Mutating a minibinder against a pyridoxamine 5'-phosphate oxidase domain protein

The target is the pyridoxamine 5'-phosphate oxidase N-terminal domain-containing protein from a Patescibacteria bacterium.

Target sequence: MNLSKQQQDTILRASSKALATYSDIHGLNVVPVSTINMVNHHVVLCNYFMNKTHENIVHDHHVALACWSDGCGIQMKGTAQYHESGDLFEHMREGVARIHPERTLRGIIVITVDHIFDISLPNGV

Starting binder sequence: NLYKEVRSALQEIGDAIFMSNPYIDSKKAYKRLEKVIKKVKKAEKKGEDVKELKKAIEDFLDFISFFDSLDEEDKYYIEKNKKLLK

Predicted starting complex, target first:
């Protein structure tokens, strides 16, 4: 789905981000997310150290992502694909290497958004 | 030295907009780069060879311009710094 400018800004500038995944192997798993980008209305996450999250996505593509700060937030639900190669992966790998050469990008998570929910507090409280 | 100042300024911009670090003020990071570019141009006027430094700045700004998610403020500051570099 196409995201509004406000939804994109909330995702990209959120101080808090959490990714939820599930599989029959590991059950529910929730991890914090640091690096997040947008390409053509797809959410792109970086995998530096994820194990259960990566394995969950391979077995069950359904994910939820919450992004919030200062009483404003969204929850999105969608499907994720995990990539360790391809043009987008290589671009993200090059960026990480330029900025933080001490990190290794293991893969990227590309989320197609199916549903968005506003989880903001009334009047930004 | 000037090389270290360029590297540090570019890394801060990369942390703000490529790595999505919400605790880094991207506007301040762009303004820091403006000051560093002015130092590079001052060194050039004194006859120093700054070709590699200018190329590094331009290549980095081109690289981070890839994302469709850059807002109009980011695009404005990136273009402003490219022009100042010339």
């Amino acid at each position: 789905m196409n995201l509004s400018k406000q939804q994109q800004d909330t995702i990209l500038r959120a101080s808090s981000k959490a990714l939820a995944t599930y599989s029959d192997i590991h059950g529910l798993n929730v991890v914090p997310v640091s690096t997040i980008n947008m390409v053509n209305h797809h959410v792109v996450l970086c995998n530096y150290f994820m194990n259960k999250t990566h394995e969950n996505i391979v077995h069950d593509h359904h994910v939820a992502l919450a992004c919030w700060s200062d009483g404003c937030g969204i929850q999105m639900k969608g499907t994720a694909q995990y990539h360790e190669s391809g043009d987008l992966f290589e671009h993200m790998r090059e960026g990480v290497a330029r900025i933080h050469p001490e990190r290794t990008l293991r893969g990227i998570i590309v989320i197609t958004v199916d549903h968005i929910f506003d989880i903001s507090l009334p009047n930004g409280v | 030295n000037l090389y270290k100042e360029v590297r540090s300024a570019l890394q801060e911009i990369g942390d703000a907009i490529f790595m999505s670090n919400p605790y880094i003020d991207s506007k301040k990071a762009y303004k820091r780069l403006e000051k560093v570019i002015k130092k590079v141009k001052k060194a050039e006027k004194k006859g120093e060879d700054v070709k590699e430094l200018k190329k590094a700045i331009e290549d980095f700004l081109d690289f981070i311009s890839f994302f469709d998610s850059l807002d109009e403020e980011d695009k404005y500051y990136i273009e402003k710094n490219k022009k100042l570099l010339k």

Every structure and binding outcome here is computed, and none has been measured.

Round 1. What does S20H do in a loop of the starting binder, the first template?

Prediction: It is expected to reduce affinity. Serine lies against target I36 and hydrogen-bonds to its backbone. Histidine keeps these interactions, reaches target L12 and adds a hydrogen bond to target N37, so the contacts do not explain the loss.

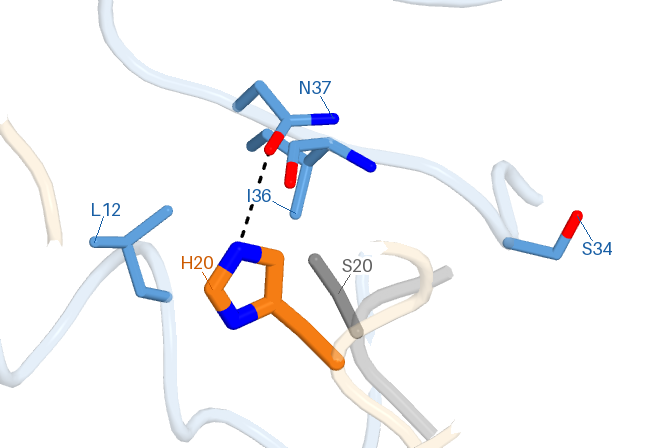
S20H near target L12, S34, I36 and N37, with the old side chain gray, the new one orange and target residues blue. These views use one predicted model apiece and draw its polar contacts as dashes; a bond that most other predictions lack is treated as absent in the text.

Round 2. How does F60V, in binder helix 3, fare?

Prediction: Predicted affinity rises, and this becomes the template. Phenylalanine only grazes target R98 and I99, whereas valine rests against R98. Binder helix 1 also adjusts, gaining contacts with target T35, N37 and H100 while losing some with G95 and I99. The smaller side chain may let the helices settle better.

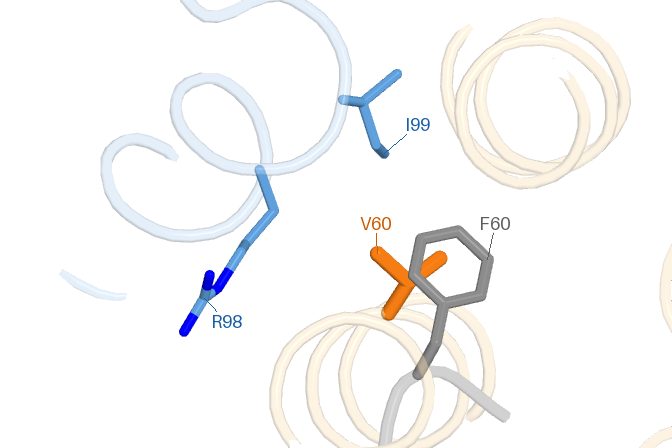
F60V with target R98 and I99.

Round 3. What follows from L10G in helix 1?

Prediction: The calculation disfavors it. Leucine only brushes target I99, and glycine makes no lasting contact. The helix 1 contacts gained in round 2 disappear, although others form. Glycine's flexibility may weaken the helix that presents these residues.

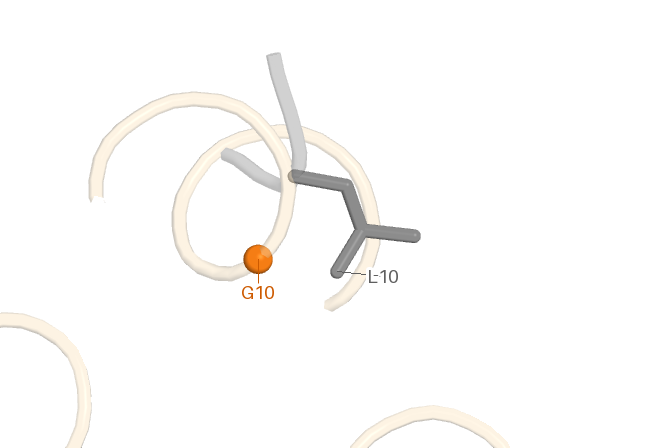
L10G, with no target residue near enough to draw.

Round 4. What does S20H do on the template carrying V60?

Prediction: Here it is expected to enhance affinity, and it is kept. Histidine preserves serine's contact with target L12 and its bond to the I36 backbone, and adds a hydrogen bond to N37. Binder I17 and S69 lose their bonds to N37. Histidine's own contacts resemble those in round 1, so its value seems to depend on the surrounding binder.

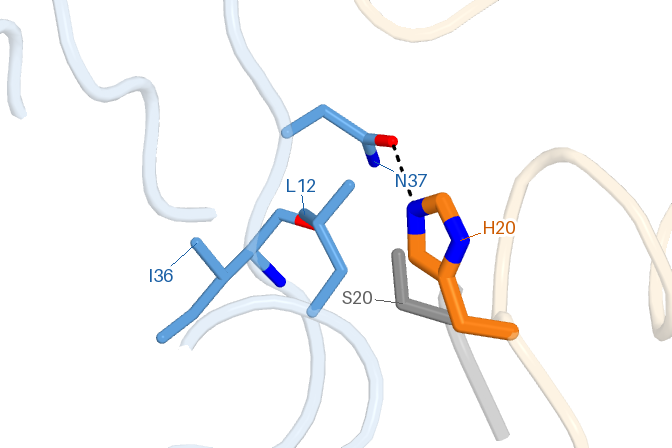
S20H with target L12, I36 and N37.

Round 5. Does R7Q in helix 1 matter?

Prediction: Predicted affinity is essentially unchanged, and the template stays. Arginine hydrogen-bonds to the backbone of target R98 and I99 and touches P101, while glutamine only skims R98. Those arginine interactions apparently contribute little.

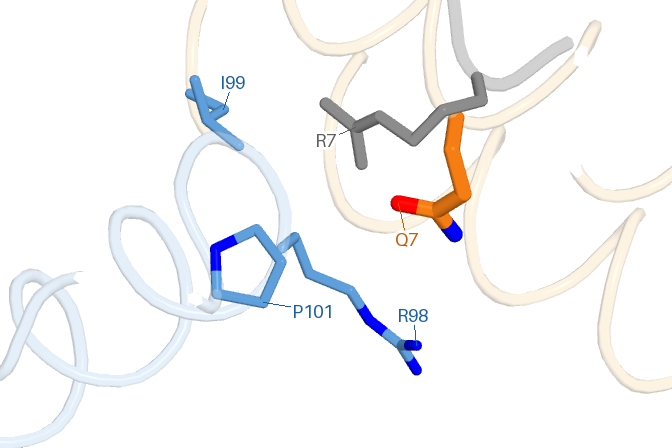
R7Q with target R98, I99 and P101.

Round 6. What is the effect of F66M in helix 3?

Prediction: The calculation favors it, and M66 joins the template. Phenylalanine touches target V39, L88 and H91. Methionine keeps L88 and H91 and trades V39 for M92. A flexible nonpolar chain may follow this largely hydrophobic surface better than a rigid ring.

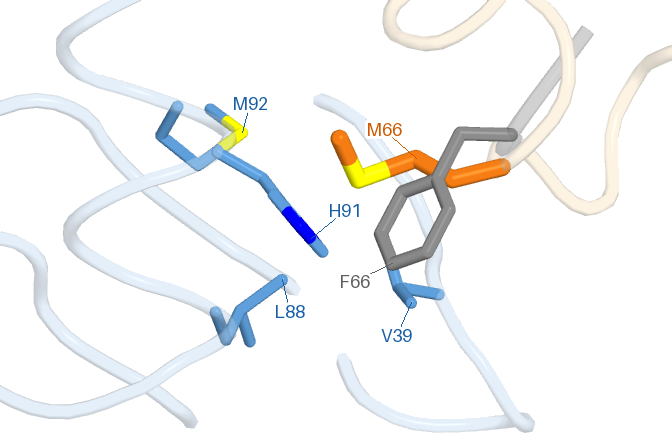
F66M with target V39, L88, H91 and M92.

Round 7. How does D15E/I17V/A56L, spanning helices 1 and 3, compare?

Prediction: Predicted affinity falls. Each new residue keeps its predecessor's partner on the target: E15 hydrogen-bonds to H100, V17 grazes N37, and L56 meets R98. However, binder E52 loses its salt bridge to R98, and binder M19 loses contact with H100. Leucine may disturb R98, but no single mutation can be blamed.

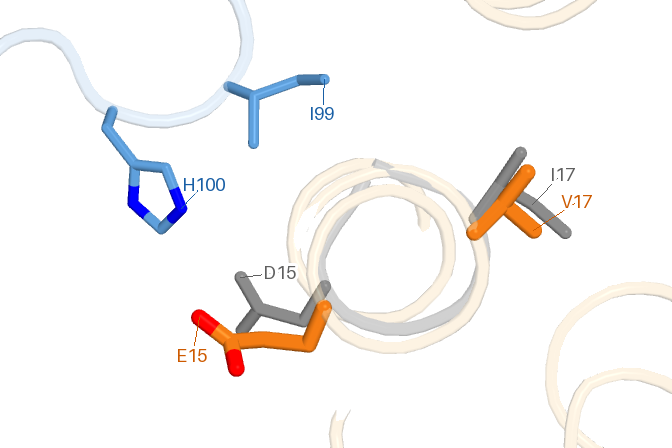
D15E and I17V with target I99 and H100.

Round 8. What happens with D68V, in the loop after helix 3?

Prediction: It is expected to reduce affinity sharply. Aspartate nestles against target M38 and V39, pairs its backbone with that of M38, and hydrogen-bonds to the backbone of N40 and H41. Valine holds no steady contact. A carboxylate suits backbone NH groups, and losing it probably unmoors this loop.

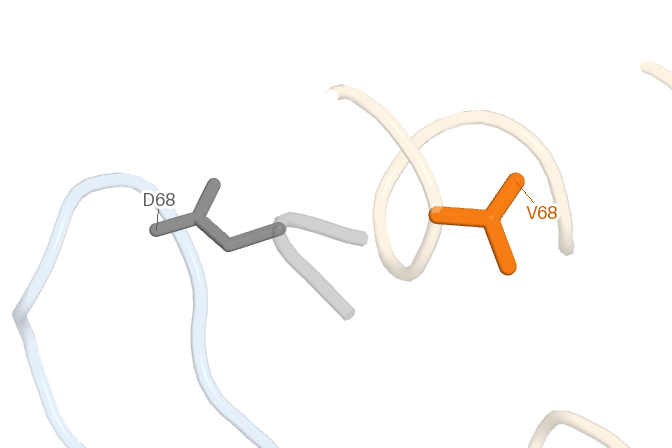
D68V with the old binder laid onto the new pose and no target residue near enough to draw.

Round 9. What comes of F18M/M19Q/F63Q, in helices 1 and 3?

Prediction: The set is favored by the calculation and becomes the template. M18 retains phenylalanine's contacts with target T35, V96 and I99 and its backbone bond to N37, but drops C46. Methionine 19 touches target T35 and H100, whereas Q19 hydrogen-bonds to T35 and the S34 backbone. Q63 keeps target M92 and G95, exchanges I99 for H91, and bonds to the M92 backbone. The amides plausibly satisfy polar groups that nonpolar side chains cannot, although the gain belongs to the set as a whole.

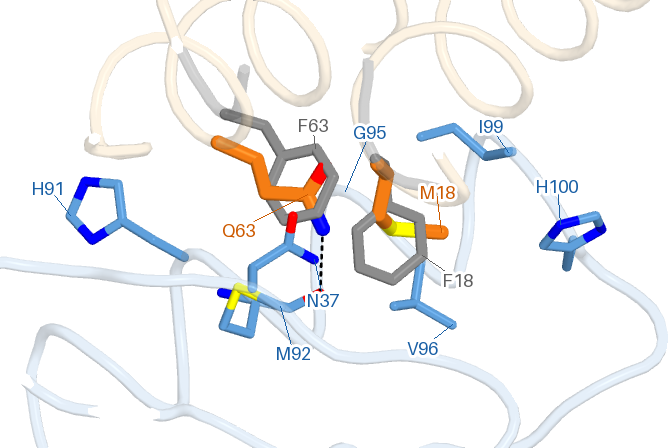
F18M and F63Q with target N37, H91, M92, G95, V96, I99 and H100.

Round 10. What does V60F do on this template?

Prediction: Predicted affinity falls steeply. Valine touches target R98 and I99, and phenylalanine only R98. Binder E52 and A56 lose their hold on R98, and binder D15 loses its hydrogen bond to H100. As in round 2, the ring seems too bulky for close seating.

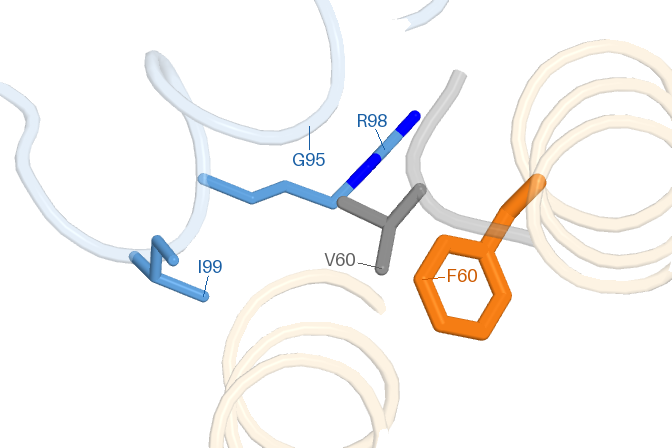
V60F with target G95, R98 and I99.

Round 11. How does A56K in helix 3 fare?

Prediction: It is strongly disfavored by the calculation. Alanine sits against target R98, but with lysine the binder has no reliable placement. A longer side chain may crowd the arginine, and its positive charge could add repulsion.

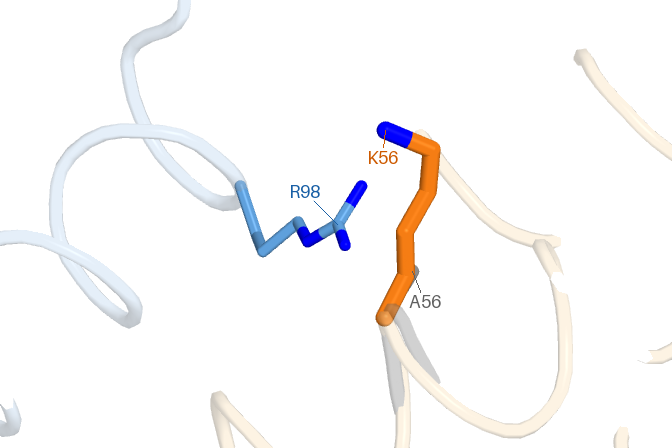
A56K laid onto the earlier design's pose, with target R98.

Round 12. What about D68E in the loop after helix 3?

Prediction: A large drop in affinity is expected. Aspartate's network with target M38 through H41 gives way to an uncertain binding mode. Glutamate has the same charge but is one methylene longer, which suggests that the carboxylate's exact reach matters.

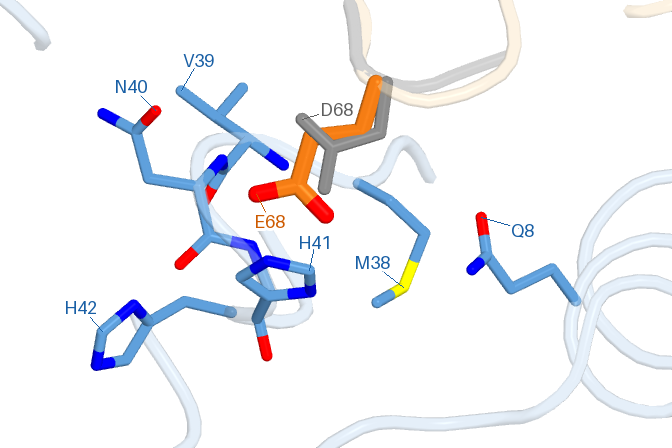
D68E laid onto the earlier design's pose, with target Q8, M38, V39, N40, H41 and H42.

Round 13. What does F67W do in the same loop?

Prediction: Predicted affinity falls a long way. Phenylalanine fits against target N37, V39 and M92, while the tryptophan variant cannot be placed with confidence. The larger ring system may not fit between the target's strand and helix.

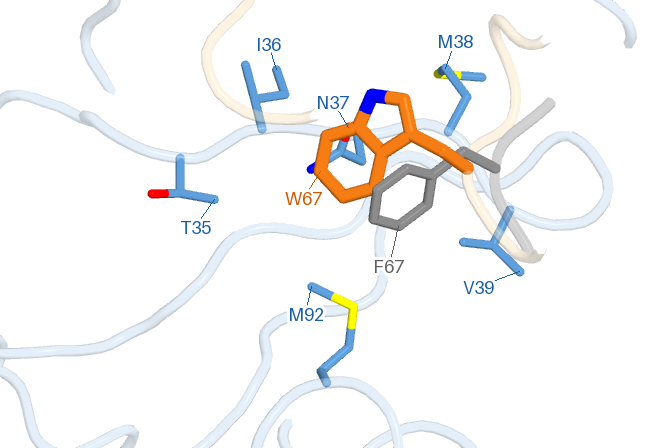
F67W laid onto the earlier design's pose, with target T35, I36, N37, M38, V39 and M92.

Round 14. How does the calculation treat D68I?

Prediction: It heavily disfavors the mutation, and no dependable complex emerges. Like valine, isoleucine has no side-chain group to replace aspartate's hydrogen bonds to the backbone of target N40 and H41. Together with glutamate, these variants suggest a need for both short length and hydrogen-bonding ability.

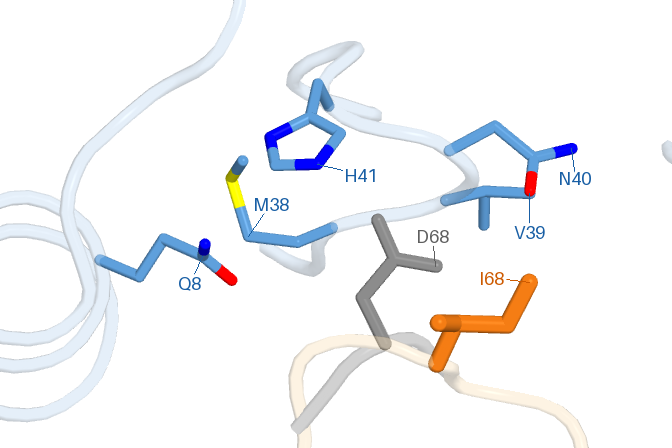
D68I with target Q8, M38, V39, N40 and H41.

Round 15. What is the effect of A56V?

Prediction: It is expected to reduce affinity greatly. Alanine's contact with target R98 is replaced by an unreliable pose. Valine is neutral, so size or its poorer fit to a helix is a likelier cause than charge. Leucine keeps the contact in round 7, on an earlier template, so size alone may not explain it.

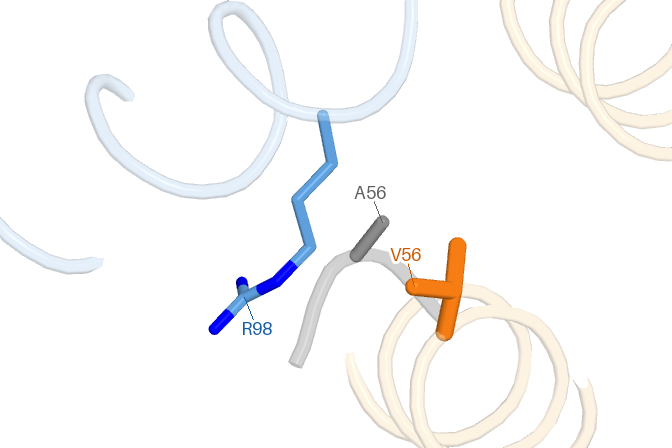
A56V with target R98.

Round 16. How does M18L/D59L/S69E, in helices 1 and 3 and the following loop, compare?

Prediction: Predicted affinity drops markedly, and the binder's position becomes uncertain. In the template, M18 lies against target T35, V96 and I99, D59 forms a salt bridge with target R98 despite the like-charged E94 nearby, and S69 grazes target K5 and L12. Leucine cannot make that salt bridge, which may contribute, but the mutations' effects cannot be separated.

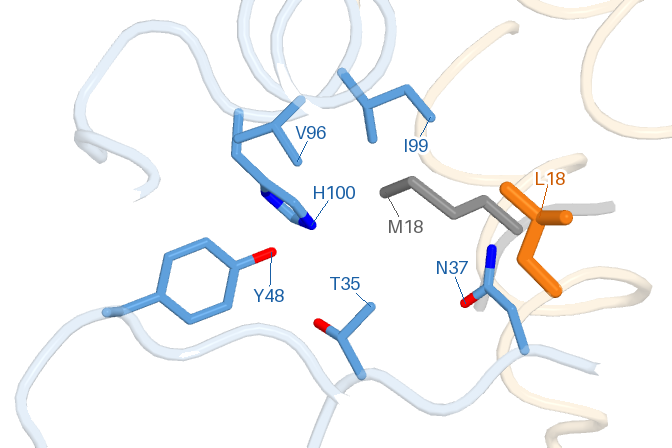
M18L with target T35, N37, Y48, V96, I99 and H100.

Round 17. What follows from M18E in helix 1?

Prediction: The calculation strongly disfavors it and finds no trustworthy pose. Both methionine and the original phenylalanine cover target T35, V96 and I99. Glutamate would bring a charge into this mostly nonpolar patch, probably at a high cost in lost hydration.

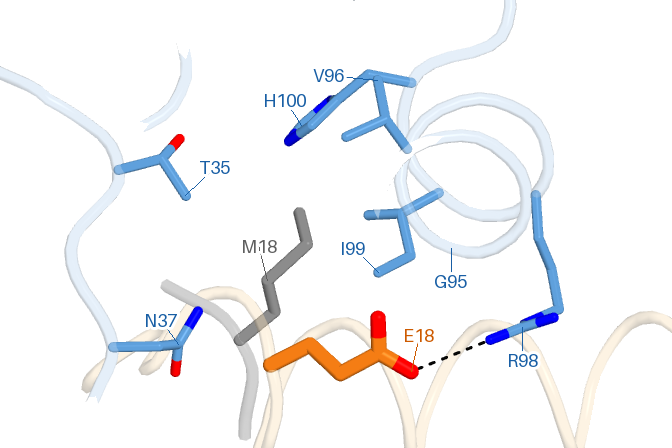
M18E with target T35, N37, G95, V96, R98, I99 and H100.

Round 18. What does A56Y do?

Prediction: Affinity is expected to fall sharply, with no well-defined complex. Tyrosine puts a large ring where alanine's methyl group meets target R98. Every design with a larger residue here is disfavored, which suggests limited room.

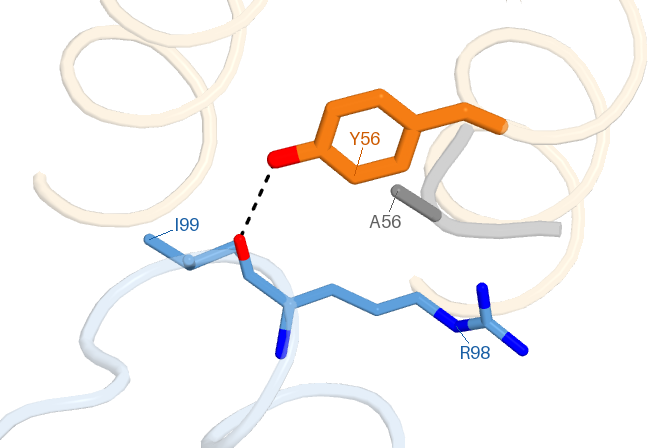
A56Y with target R98 and I99.

The best design is the template from round 9, carrying F18M/M19Q/S20H/F60V/F63Q/F66M. Its interface is modelled with confidence, and its predicted affinity is far above that of the starting binder.

Final binder sequence: NLYKEVRSALQEIGDAIMQHNPYIDSKKAYKRLEKVIKKVKKAEKKGEDVKELKKAIEDVLDQISMFDSLDEEDKYYIEKNKKLLK

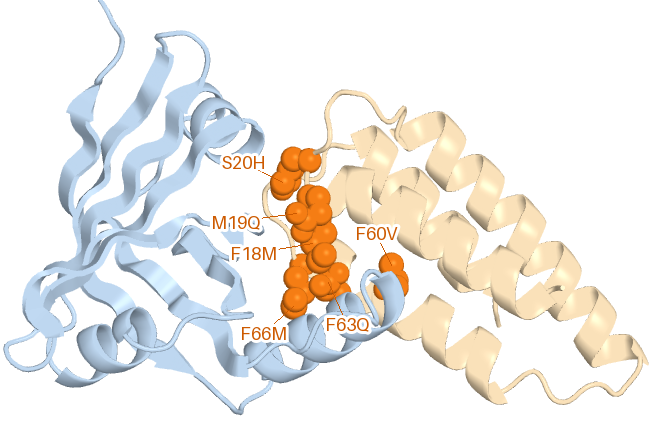
The whole final complex, with the target pale blue, the binder pale orange and side chains that differ from the start as orange spheres.

The predictions favor a binder that grips both the target's S34 to H41 stretch and its L88 to I99 helix. Along the first, they favor aspartate at binder position 68 for backbone hydrogen bonds, with F67 beside it. Q19 and H20 supply further hydrogen bonds, although glutamine is tested only in combination and histidine's benefit depends on the template.

Along the target helix, the favored design has nonpolar methionines at binder positions 18 and 66, and Q63 bonding to the target's M92 backbone. Around target R98, the predictions favor small side chains, A56 and V60, with the acidic E52 and D59 forming salt bridges. Binder D15 adds a hydrogen bond to target H100.

The calculations argue against glycine at binder position 10, a negative charge at 18, larger residues at 56, phenylalanine at 60, tryptophan at 67, and replacing D68, even with glutamate.